Mutating an antibody Fv against a Clostridium DUF1653 protein

The target was a DUF1653 domain-containing protein from Clostridium, possibly a single domain of a longer chain.

Target sequence: MREIKYPAIYKHFKNNYYAVMSVSNLKSNKDSCEGCNKLTAYHTELNKNIDIYKKDNKYFHNETSDKTLVLYKALYDDKGIYARPLEMFISKVDKSKYSDAKQEFRFELID

Starting Fv: VH: EVQLVESGGGLVQPGGSLRLSCAASGFHSFDVDLDWVRQAPGKGLEWVADVDTDTLTAIYNQRFKGRFTLSVDRSKNTLYLQMNSLRAEDTAVYYCARESHHDNILFYWGQGTLVTVSS VL: DIQMTQSPSSLSASVGDRVTITCKASQDIGGDLAWYQQKPGKAPKLLIYSNDYLFTGVPSRFSGSGSGTDFTLTISSLQPEDFATYYCQQGDYGPVTFGQGTKVEIK

Structure prediction before any mutation:
């Protein structure tokens, strides 16, 4: 599985830039929401806001079955935090659909 | 809440044309991939086409050989399917669907609009 | 184009039964498979994506498994609302293609 670096800047193959801040993991039974800070992220595939819980510099979620969500913001506006399933964030560009795309991956690290 | 509402279905004679609409709402941005999928009465699902609403890149099922064309009105968040040279076998419920950014999985579906091609 | 073949075409089952539906791809598609449920007169609804990820709001009695060319949808304990037609789908390789469907009927 391709690894991601964060915090870091990524370029989407459609030429927009994003800051990846962290990842959120699916809540386990040993995670507790007591004493957690809460933030809201927009799930890009479900097209709805979800809660992300932060405790001890870790993020987790429980409203979806995603194992890992990538938390990121657009650099071209201030419309909040996005959450995208890790497997979709690290995926390749479909070259049969986007035959002129220069990037191999949908999001590529800058630097 | 995501909503996809199809319209424009109806009765049309063979050789005729019809334009279907899919009004989309509930997206944080209209940077999504949308599909048309059809289902003939009593039959399975058949993919018709998709479009990336940001780049306007469209892919068609070759079975329709240029008879069907997608277009997008971004100001109205509306996808259109122009169907020409219609045949009896094009009789189906036509669904609009939202496609994932990977694997082309159809997360949300409209309720469909019925197209009947009959003399 | 990748052909998706479902088995069986139909089955009869009772409430509480364990139901298994299979889907076979004509070539290796990795784990890029979805399952849909469709009731008469209604649009399909996504159940499972990326082989084994449960879509939001789908009961935990539904599960997906498999990889490569052979995939399985399992309903661990059939409920009255699960009598429907089920479709598998791939979309990562060429045009989107669906299986022909499996109708689950009350016994």
């Amino acid at each position: 599985m391709r690894e991601i670096k964060y915090p870091a800047i990524y370029k989407h193959f459609k030429n927009n830039y994003y800051a990846v801040m962290s990842v959120s993991n699916l809540k386990s039974n040993k995670d507790s929401c007591e004493g957690c800070n809460k933030l809201t992220a927009y799930h890009t595939e479900l097209n709805k806001n979800i809660d992300i819980y932060k405790k001890d510099n870790k993020y987790f979620h429980n409203e979806t079955s995603d194992k890992t969500l990538v938390l990121y913001k657009a650099l071209y506006d201030d419309k909040g935090i996005y959450a995208r399933p890790l497997e979709m964030f690290i995926s390749k560009v479909d070259k049969s659909k986007y035959s002129d795309a220069k990037q191999e991956f949908r999001f590529e690290l800058i630097d | 809440e995501v909503q996809l509402v199809e319209s424009g279905g109806g009765l049309v004679q063979p050789g005729g044309s019809l334009r279907l609409s899919c009004a989309a709402s509930g997206f944080h941005s209209f940077d999504v991939d949308l599909d048309w999928v059809r289902q003939a009465p009593g039959k399975g699902l058949e993919w018709v086409a998709d479009v990336d609403t940001d780049t306007l890149t469209a892919i068609y099922n070759q079975r329709f050989k240029g008879r069907f064309t997608l277009s997008v009105d971004r100001s109205k968040n509306t996808l259109y399917l122009q169907m020409n040279s219609l045949r009896a076998e094009d009789t189906a419920v036509y669904y609009c669907a939202r496609e994932s950014h990977h694997d082309n999985i159809l997360f949300y579906w409209g309720q469909g609009t019925l197209v009947t091609v009959s003399s | 184009d990748i052909q998706m073949t479902q088995s069986p075409s139909s089955l009869s089952a009772s409430v509480g039964d364990r139901v298994t539906i299979t889907c076979k791809a004509s070539q290796d598609i990795g784990g890029d498979l979805a399952w849909y449920q469709q009731k008469p007169g209604k649009a399909p609804k996504l159940l499972i994506y990326s082989n084994d990820y449960l879509f939001t709001g789908v009961p935990s009695r539904f599960s997906g498994s498999g990889s490569g060319t052979d995939f399985t949808l399992t309903i661990s304990s059939l409920q009255p609302e699960d009598f429907a037609t089920y479709y598998c789908q791939q979309g990562d390789y060429g045009p989107v293609t669906f299986g022909q469907g499996t109708k689950v009927e009350i016994k």

The modelled site spanned the target's Tyr42 to Asn47 stretch, loop residues Lys14, Ser65, Asp66, Lys97 and Tyr98, and the region around Arg84 and Met88. Binder residues are marked HC (heavy chain) or LC (light chain), and unmarked residues belong to the target. Numbering is sequential along each chain.

Every structure and outcome here was computed, and none was measured. Each candidate was built on and compared with the incumbent, the best design up to that point.

1. HC H101W replaced a CDR-H3 histidine that lay against Glu45 and Arg84 and hydrogen-bonded to Glu45 through its backbone. The candidate ranked far worse. No reliable pose emerged, perhaps because the indole was too bulky for this polar spot.

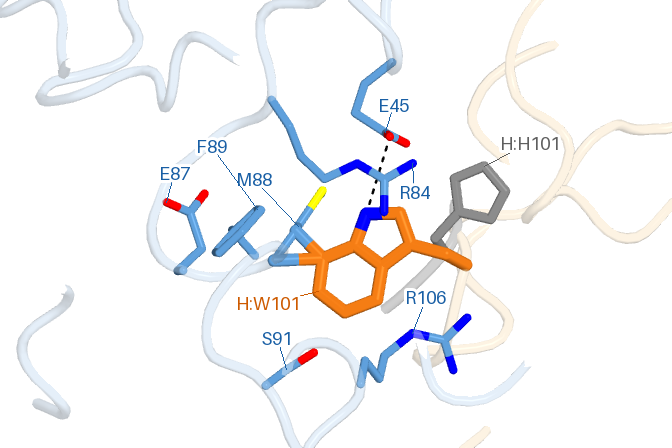
HC H101W near Glu45, Arg84 and Met88, with the old side chain gray, the new one orange and target residues blue. Throughout, dashed lines are the polar contacts of just the one model drawn; a bond that most other predictions lack is treated as absent in the text.

2. HC D33E+T57L changed a CDR-H1 aspartate salt-bridged to Lys97 and a CDR-H2 threonine resting on Lys97 and Tyr98. Computed binding held about level, and the incumbent stayed. HC Glu33 kept the bridge and added a hydrogen bond to Tyr98, while HC Leu57 touched only Tyr98. Retaining the negative charge probably made the longer side chain tolerable.

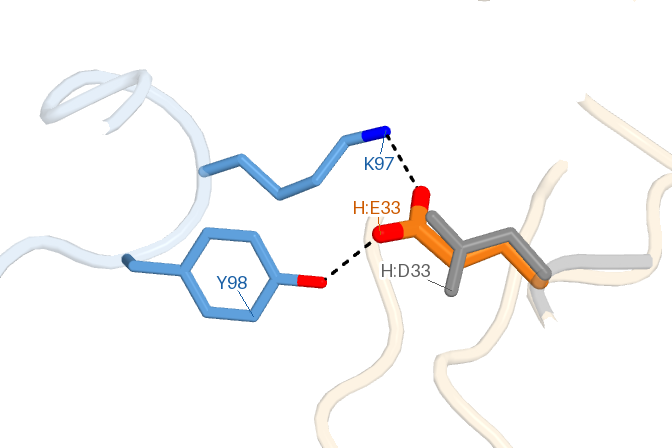
HC D33E with Lys97 and Tyr98.

3. HC D33W+T57F put aromatic rings at the same positions facing Lys97 and Tyr98. This pair badly underperformed in silico. The model could not place the Fv with confidence, and either the lost charge or the added bulk may have been responsible.

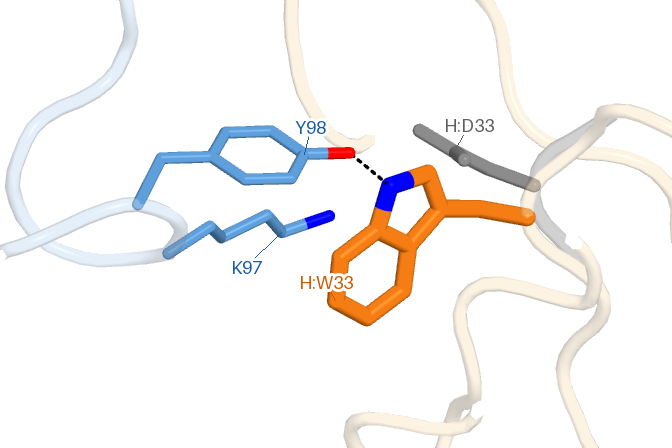
HC D33W with Lys97 and Tyr98.

4. HC D33M+D52N neutralized the aspartate paired with Lys97 and a CDR-H2 aspartate that paired with Lys14 and hydrogen-bonded to Tyr98. A large predicted loss followed. The pose was uncertain, consistent with these lysines needing acidic partners, although neither mutation was tested alone.

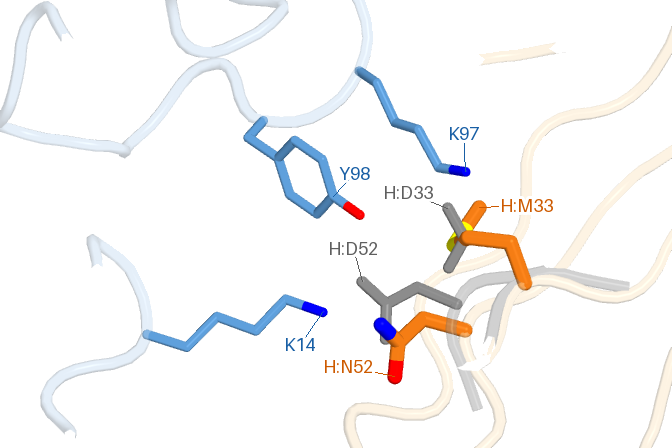
HC D33M+D52N laid onto the earlier design's pose, with Lys14, Lys97 and Tyr98.

5. HC F107K exchanged a CDR-H3 ring nestled against Glu45 and Leu46 for a flexible, positive side chain. The candidate ranked worse. It had no dependable pose, suggesting that a possible charge pair with Glu45 could not replace nonpolar packing.

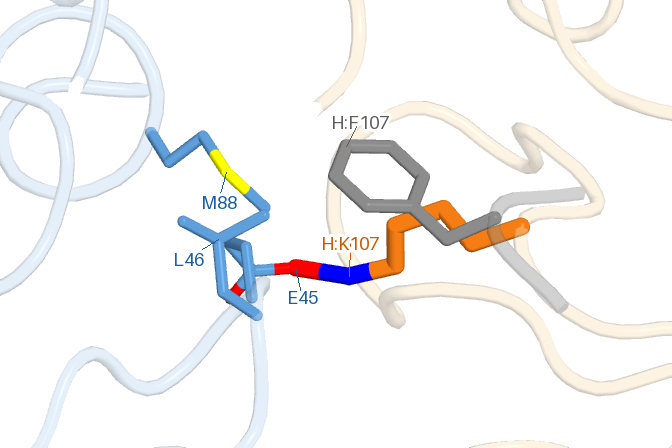
HC F107K with Glu45, Leu46 and Met88.

6. HC H28T shortened a CDR-H1 residue that leaned on Tyr42 and hydrogen-bonded to it through the backbone. Computed binding went down. The binding mode was unresolved, and threonine may have been too short to cover the tyrosine ring.

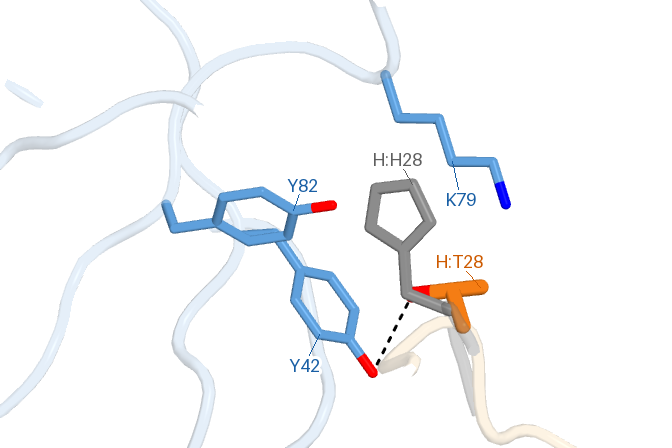
HC H28T with Tyr42, Lys79 and Tyr82.

7. HC H101W+H102T altered neighbouring histidines, the first touching Glu45 and Arg84, the second Met88 and Ser91. The pair was predicted to destabilize the complex severely. No trustworthy pose was found, and since the tryptophan alone had done similar damage, the threonine's effect could not be read.

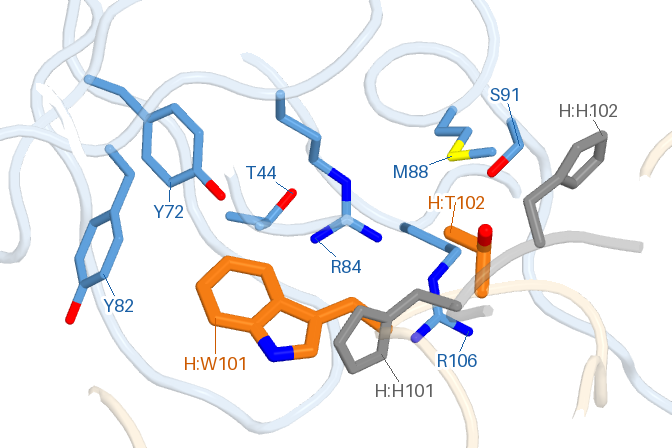
HC H101W+H102T with Thr44, Arg84, Met88 and Ser91.

8. HC H28R put a long, basic side chain in place of the histidine on Tyr42. It outperformed the starting design in silico and became the incumbent. The arginine kept the Tyr42 contacts, reached Lys79 and Tyr82, and hydrogen-bonded to Asn49 and the Lys79 backbone. Its reach and hydrogen-bond donors probably outweighed the accompanying loss of the salt bridge between HC Asp31 and Lys14.

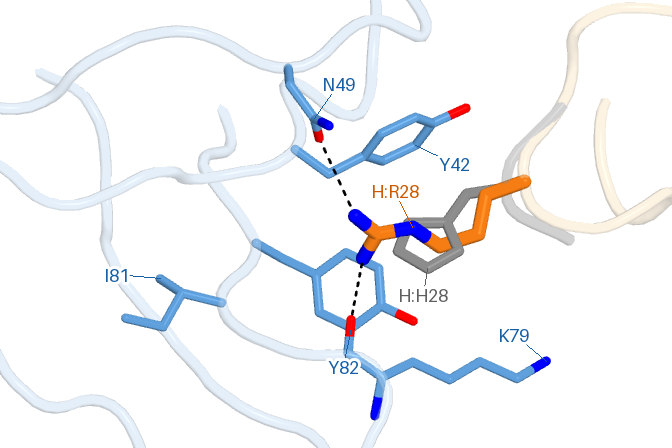
HC H28R with Tyr42, Asn49, Lys79 and Tyr82.

9. HC H102D made the histidine against Met88 and Ser91 acidic. The ranking hardly moved, and the mutation was not kept. The aspartate touched only Met88 and found no charged partner, so the imidazole appeared dispensable.

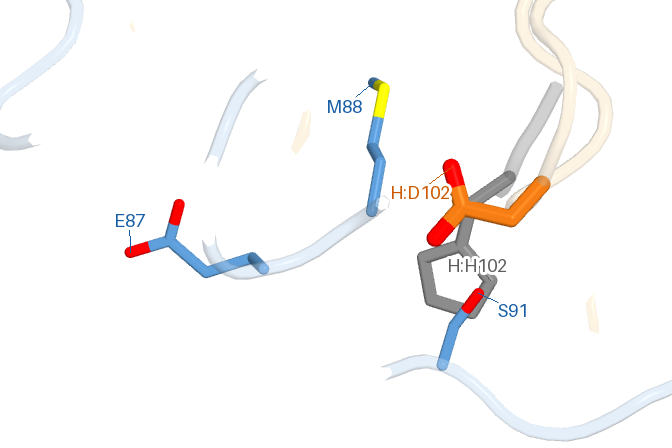
HC H102D with Glu87, Met88 and Ser91.

10. HC R28P+H101V replaced the arginine spanning Tyr42, Asn49, Lys79 and Tyr82, and the histidine hydrogen-bonded to Glu45. Computed binding fell sharply. The pose could not be assigned reliably. Neither new side chain can hydrogen-bond, and proline also lacks a backbone NH, so either mutation could have contributed.

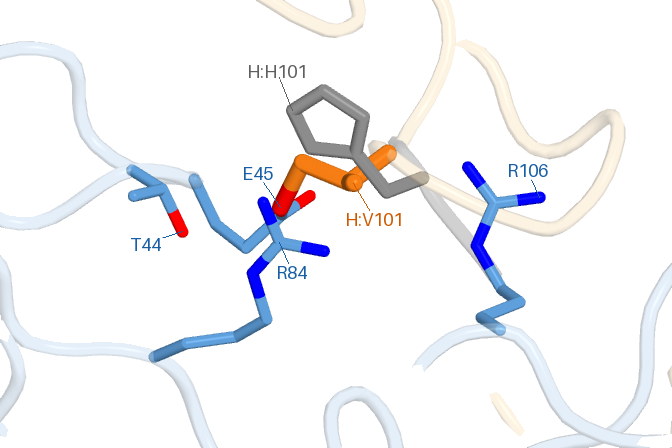
HC H101V with Thr44, Glu45, Arg84 and Arg106.

11. HC T57K + LC Y49A changed the threonine on Lys97 and Tyr98 and a framework tyrosine that now only grazed Asp66. The candidate roughly tied the incumbent and was set aside. HC Lys57 kept both contacts. LC Ala49 made no lasting contact, but LC Tyr53 engaged Ser65 and Asp66, possibly compensating.

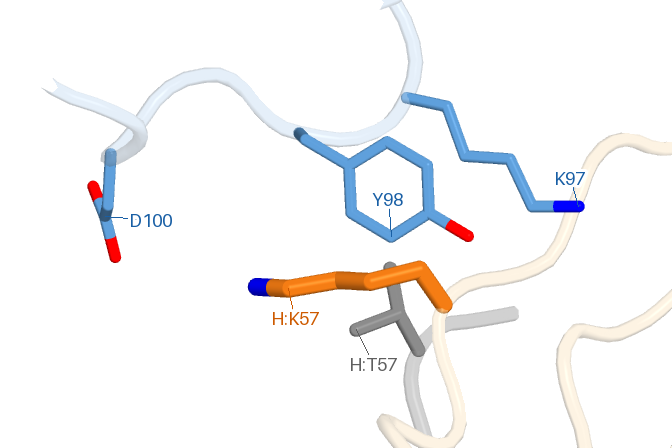
HC T57K with Lys97, Tyr98 and Asp100.

12. HC R28W + LC Y49Q replaced the arginine bonded to Tyr42, Asn49 and Lys79, along with the tyrosine at the edge of Asp66. The result was a large predicted loss. HC Trp28 still packed against Tyr42, Lys79 and Tyr82 but made none of the arginine's hydrogen bonds, and LC Gln49 had no persistent contact. HC Arg98 and HC His101 also lost hydrogen bonds to Glu45. New CDR-H1 contacts with His12 and Lys14 apparently did not offset these losses, which could not be pinned on one mutation.

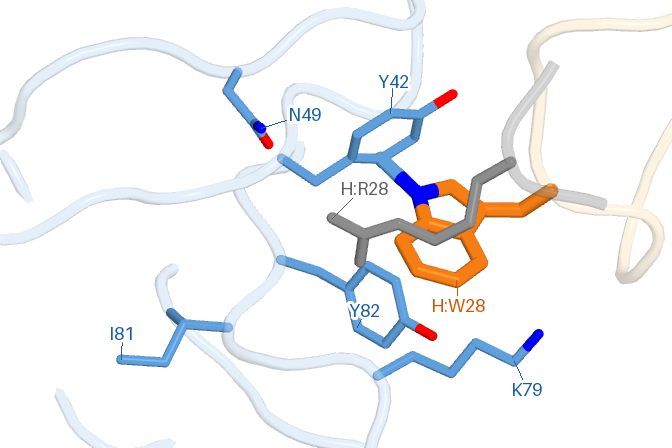
HC R28W with Tyr42, Asn49, Lys79 and Tyr82.

13. HC H102D + LC Y53S changed the histidine on Met88 and Ser91 and a CDR-L2 tyrosine that brushed Lys67 and Glu87. This candidate ranked better, and both mutations were carried forward. HC Asp102 now formed salt bridges with Arg84 and Arg106 and packed on Met88, despite the like charge of nearby Glu45. LC Ser53 only skimmed Ser65 and Asp66, but LC Ser50 gained a hydrogen bond to Glu87. Because HC H102D alone had been neutral, the smaller LC side chain may have let the aspartate settle near the arginines. LC Y53S was never tested by itself.

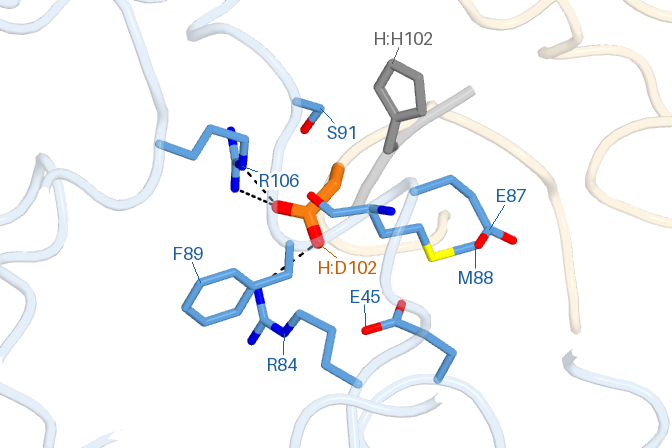
HC H102D with Glu45, Arg84, Met88 and Arg106.

14. HC S100P replaced a CDR-H3 serine touching Met88. The candidate ranked far below the incumbent. No convincing pose remained, and proline's rigid backbone may have distorted the loop that carried HC His101 and HC Asp102.

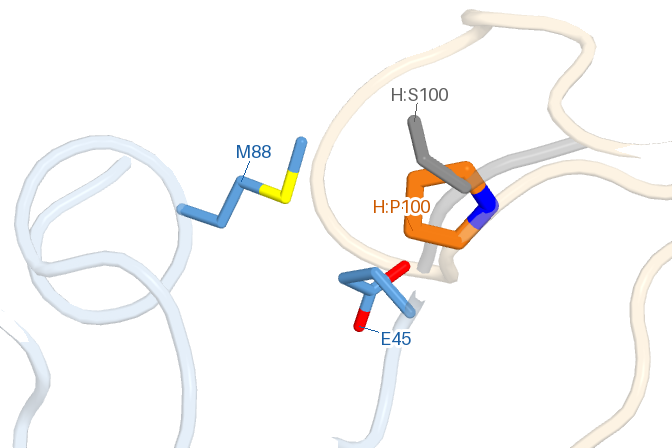
HC S100P with Glu45 and Met88.

15. HC D102N+F107W neutralized the aspartate bridging Arg84 and Arg106 and enlarged the ring on Glu45, Leu46 and Met88. Computed binding dropped steeply. HC Asn102 hydrogen-bonded to Ser91 and the Lys92 backbone but formed no salt bridges, HC Trp107 lost Met88, and HC His101 came away from Thr44 and Arg84. Lost charge, extra bulk or both may have unseated the loop.

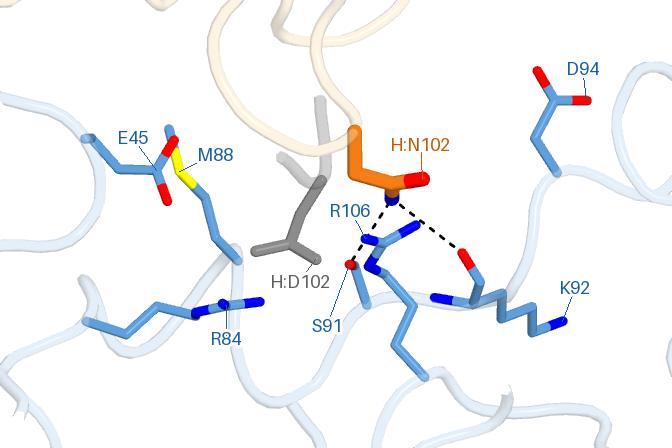
HC D102N with Arg84, Ser91, Lys92 and Arg106.

16. HC F107E put an acid in place of the phenylalanine against Glu45, Leu46 and Met88. It was predicted to destabilize the complex greatly. The pose was again uncertain. Like lysine, glutamate gave up the nonpolar ring, and it probably also repelled Glu45.

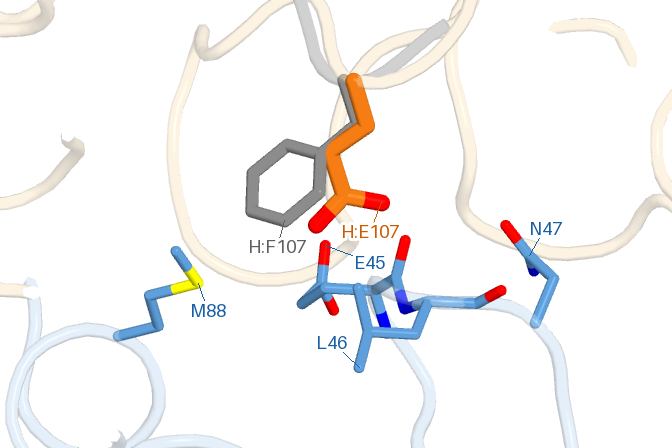
HC F107E laid onto the earlier design's pose, with Glu45, Leu46 and Met88.

17. HC V32N made a CDR-H1 valine polar at a position in only marginal contact with Asn47. The candidate underperformed by a wide margin in silico. The asparagine touched Asn47 just as lightly, and LC Ser50 lost its hydrogen bond to Glu87. These contacts did not explain so large an effect, though the valine may have supported the loop's shape.

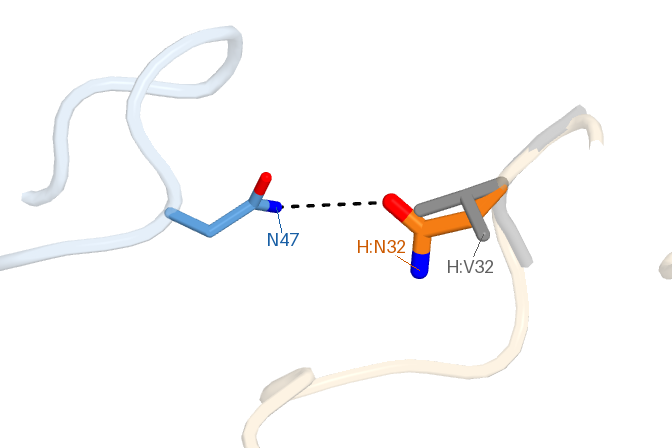
HC V32N with Asn47.

18. HC N104Y enlarged a CDR-H3 asparagine that had no consistent contact with the target. The mutation gave a predicted gain and entered the incumbent. The tyrosine lay against Asp94 and hydrogen-bonded to it, probably helping by reaching surface the asparagine could not. HC Ser100 and HC His101 gained hydrogen bonds to Glu45 and the Thr44 backbone, respectively. HC His101 lost its packing on Glu45 and Arg84, and HC Arg98 its bond to Asn47.

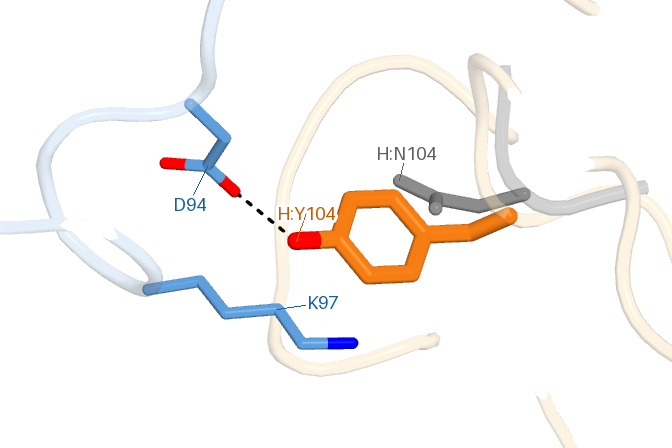
HC N104Y with Asp94 and Lys97.

The best design overall was candidate 18, carrying HC H28R+H102D+N104Y and LC Y53S. It ranked far better than the start, and its interface was predicted with confidence.

Final Fv: VH: EVQLVESGGGLVQPGGSLRLSCAASGFRSFDVDLDWVRQAPGKGLEWVADVDTDTLTAIYNQRFKGRFTLSVDRSKNTLYLQMNSLRAEDTAVYYCARESHDDYILFYWGQGTLVTVSS VL: DIQMTQSPSSLSASVGDRVTITCKASQDIGGDLAWYQQKPGKAPKLLIYSNDSLFTGVPSRFSGSGSGTDFTLTISSLQPEDFATYYCQQGDYGPVTFGQGTKVEIK

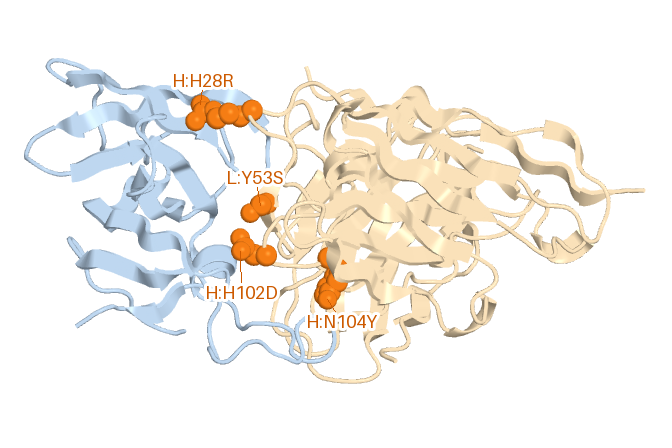
The final complex, with the target pale blue, the binder pale orange and side chains that differ from the start as orange spheres.

Against this target, the predictions favored acidic side chains facing the basic patches: HC Asp33, Asp50 and Asp52 at the target's Lys97 and Lys14, and HC Asp102 at its Arg84 and Arg106, the last helping only alongside LC Ser53. They favored hydrogen bonds to Thr44 and Glu45 from HC Arg98, HC Ser100 and HC His101, with HC Phe107 covering Leu46 and Met88. At the edges, they rewarded a long hydrogen-bond donor at HC 28, lying along Tyr42, and a tyrosine at HC 104 reaching Asp94. HC 57 appeared tolerant of leucine or lysine.

The single mutations argued against either charge at HC 107, tryptophan at HC 101, proline at HC 100, threonine at HC 28 and asparagine at HC 32. The combinations also argued, less directly, against neutralizing the acids at HC 33, 52 and 102 or trading the hydrogen bonds of HC Arg28 for packing alone.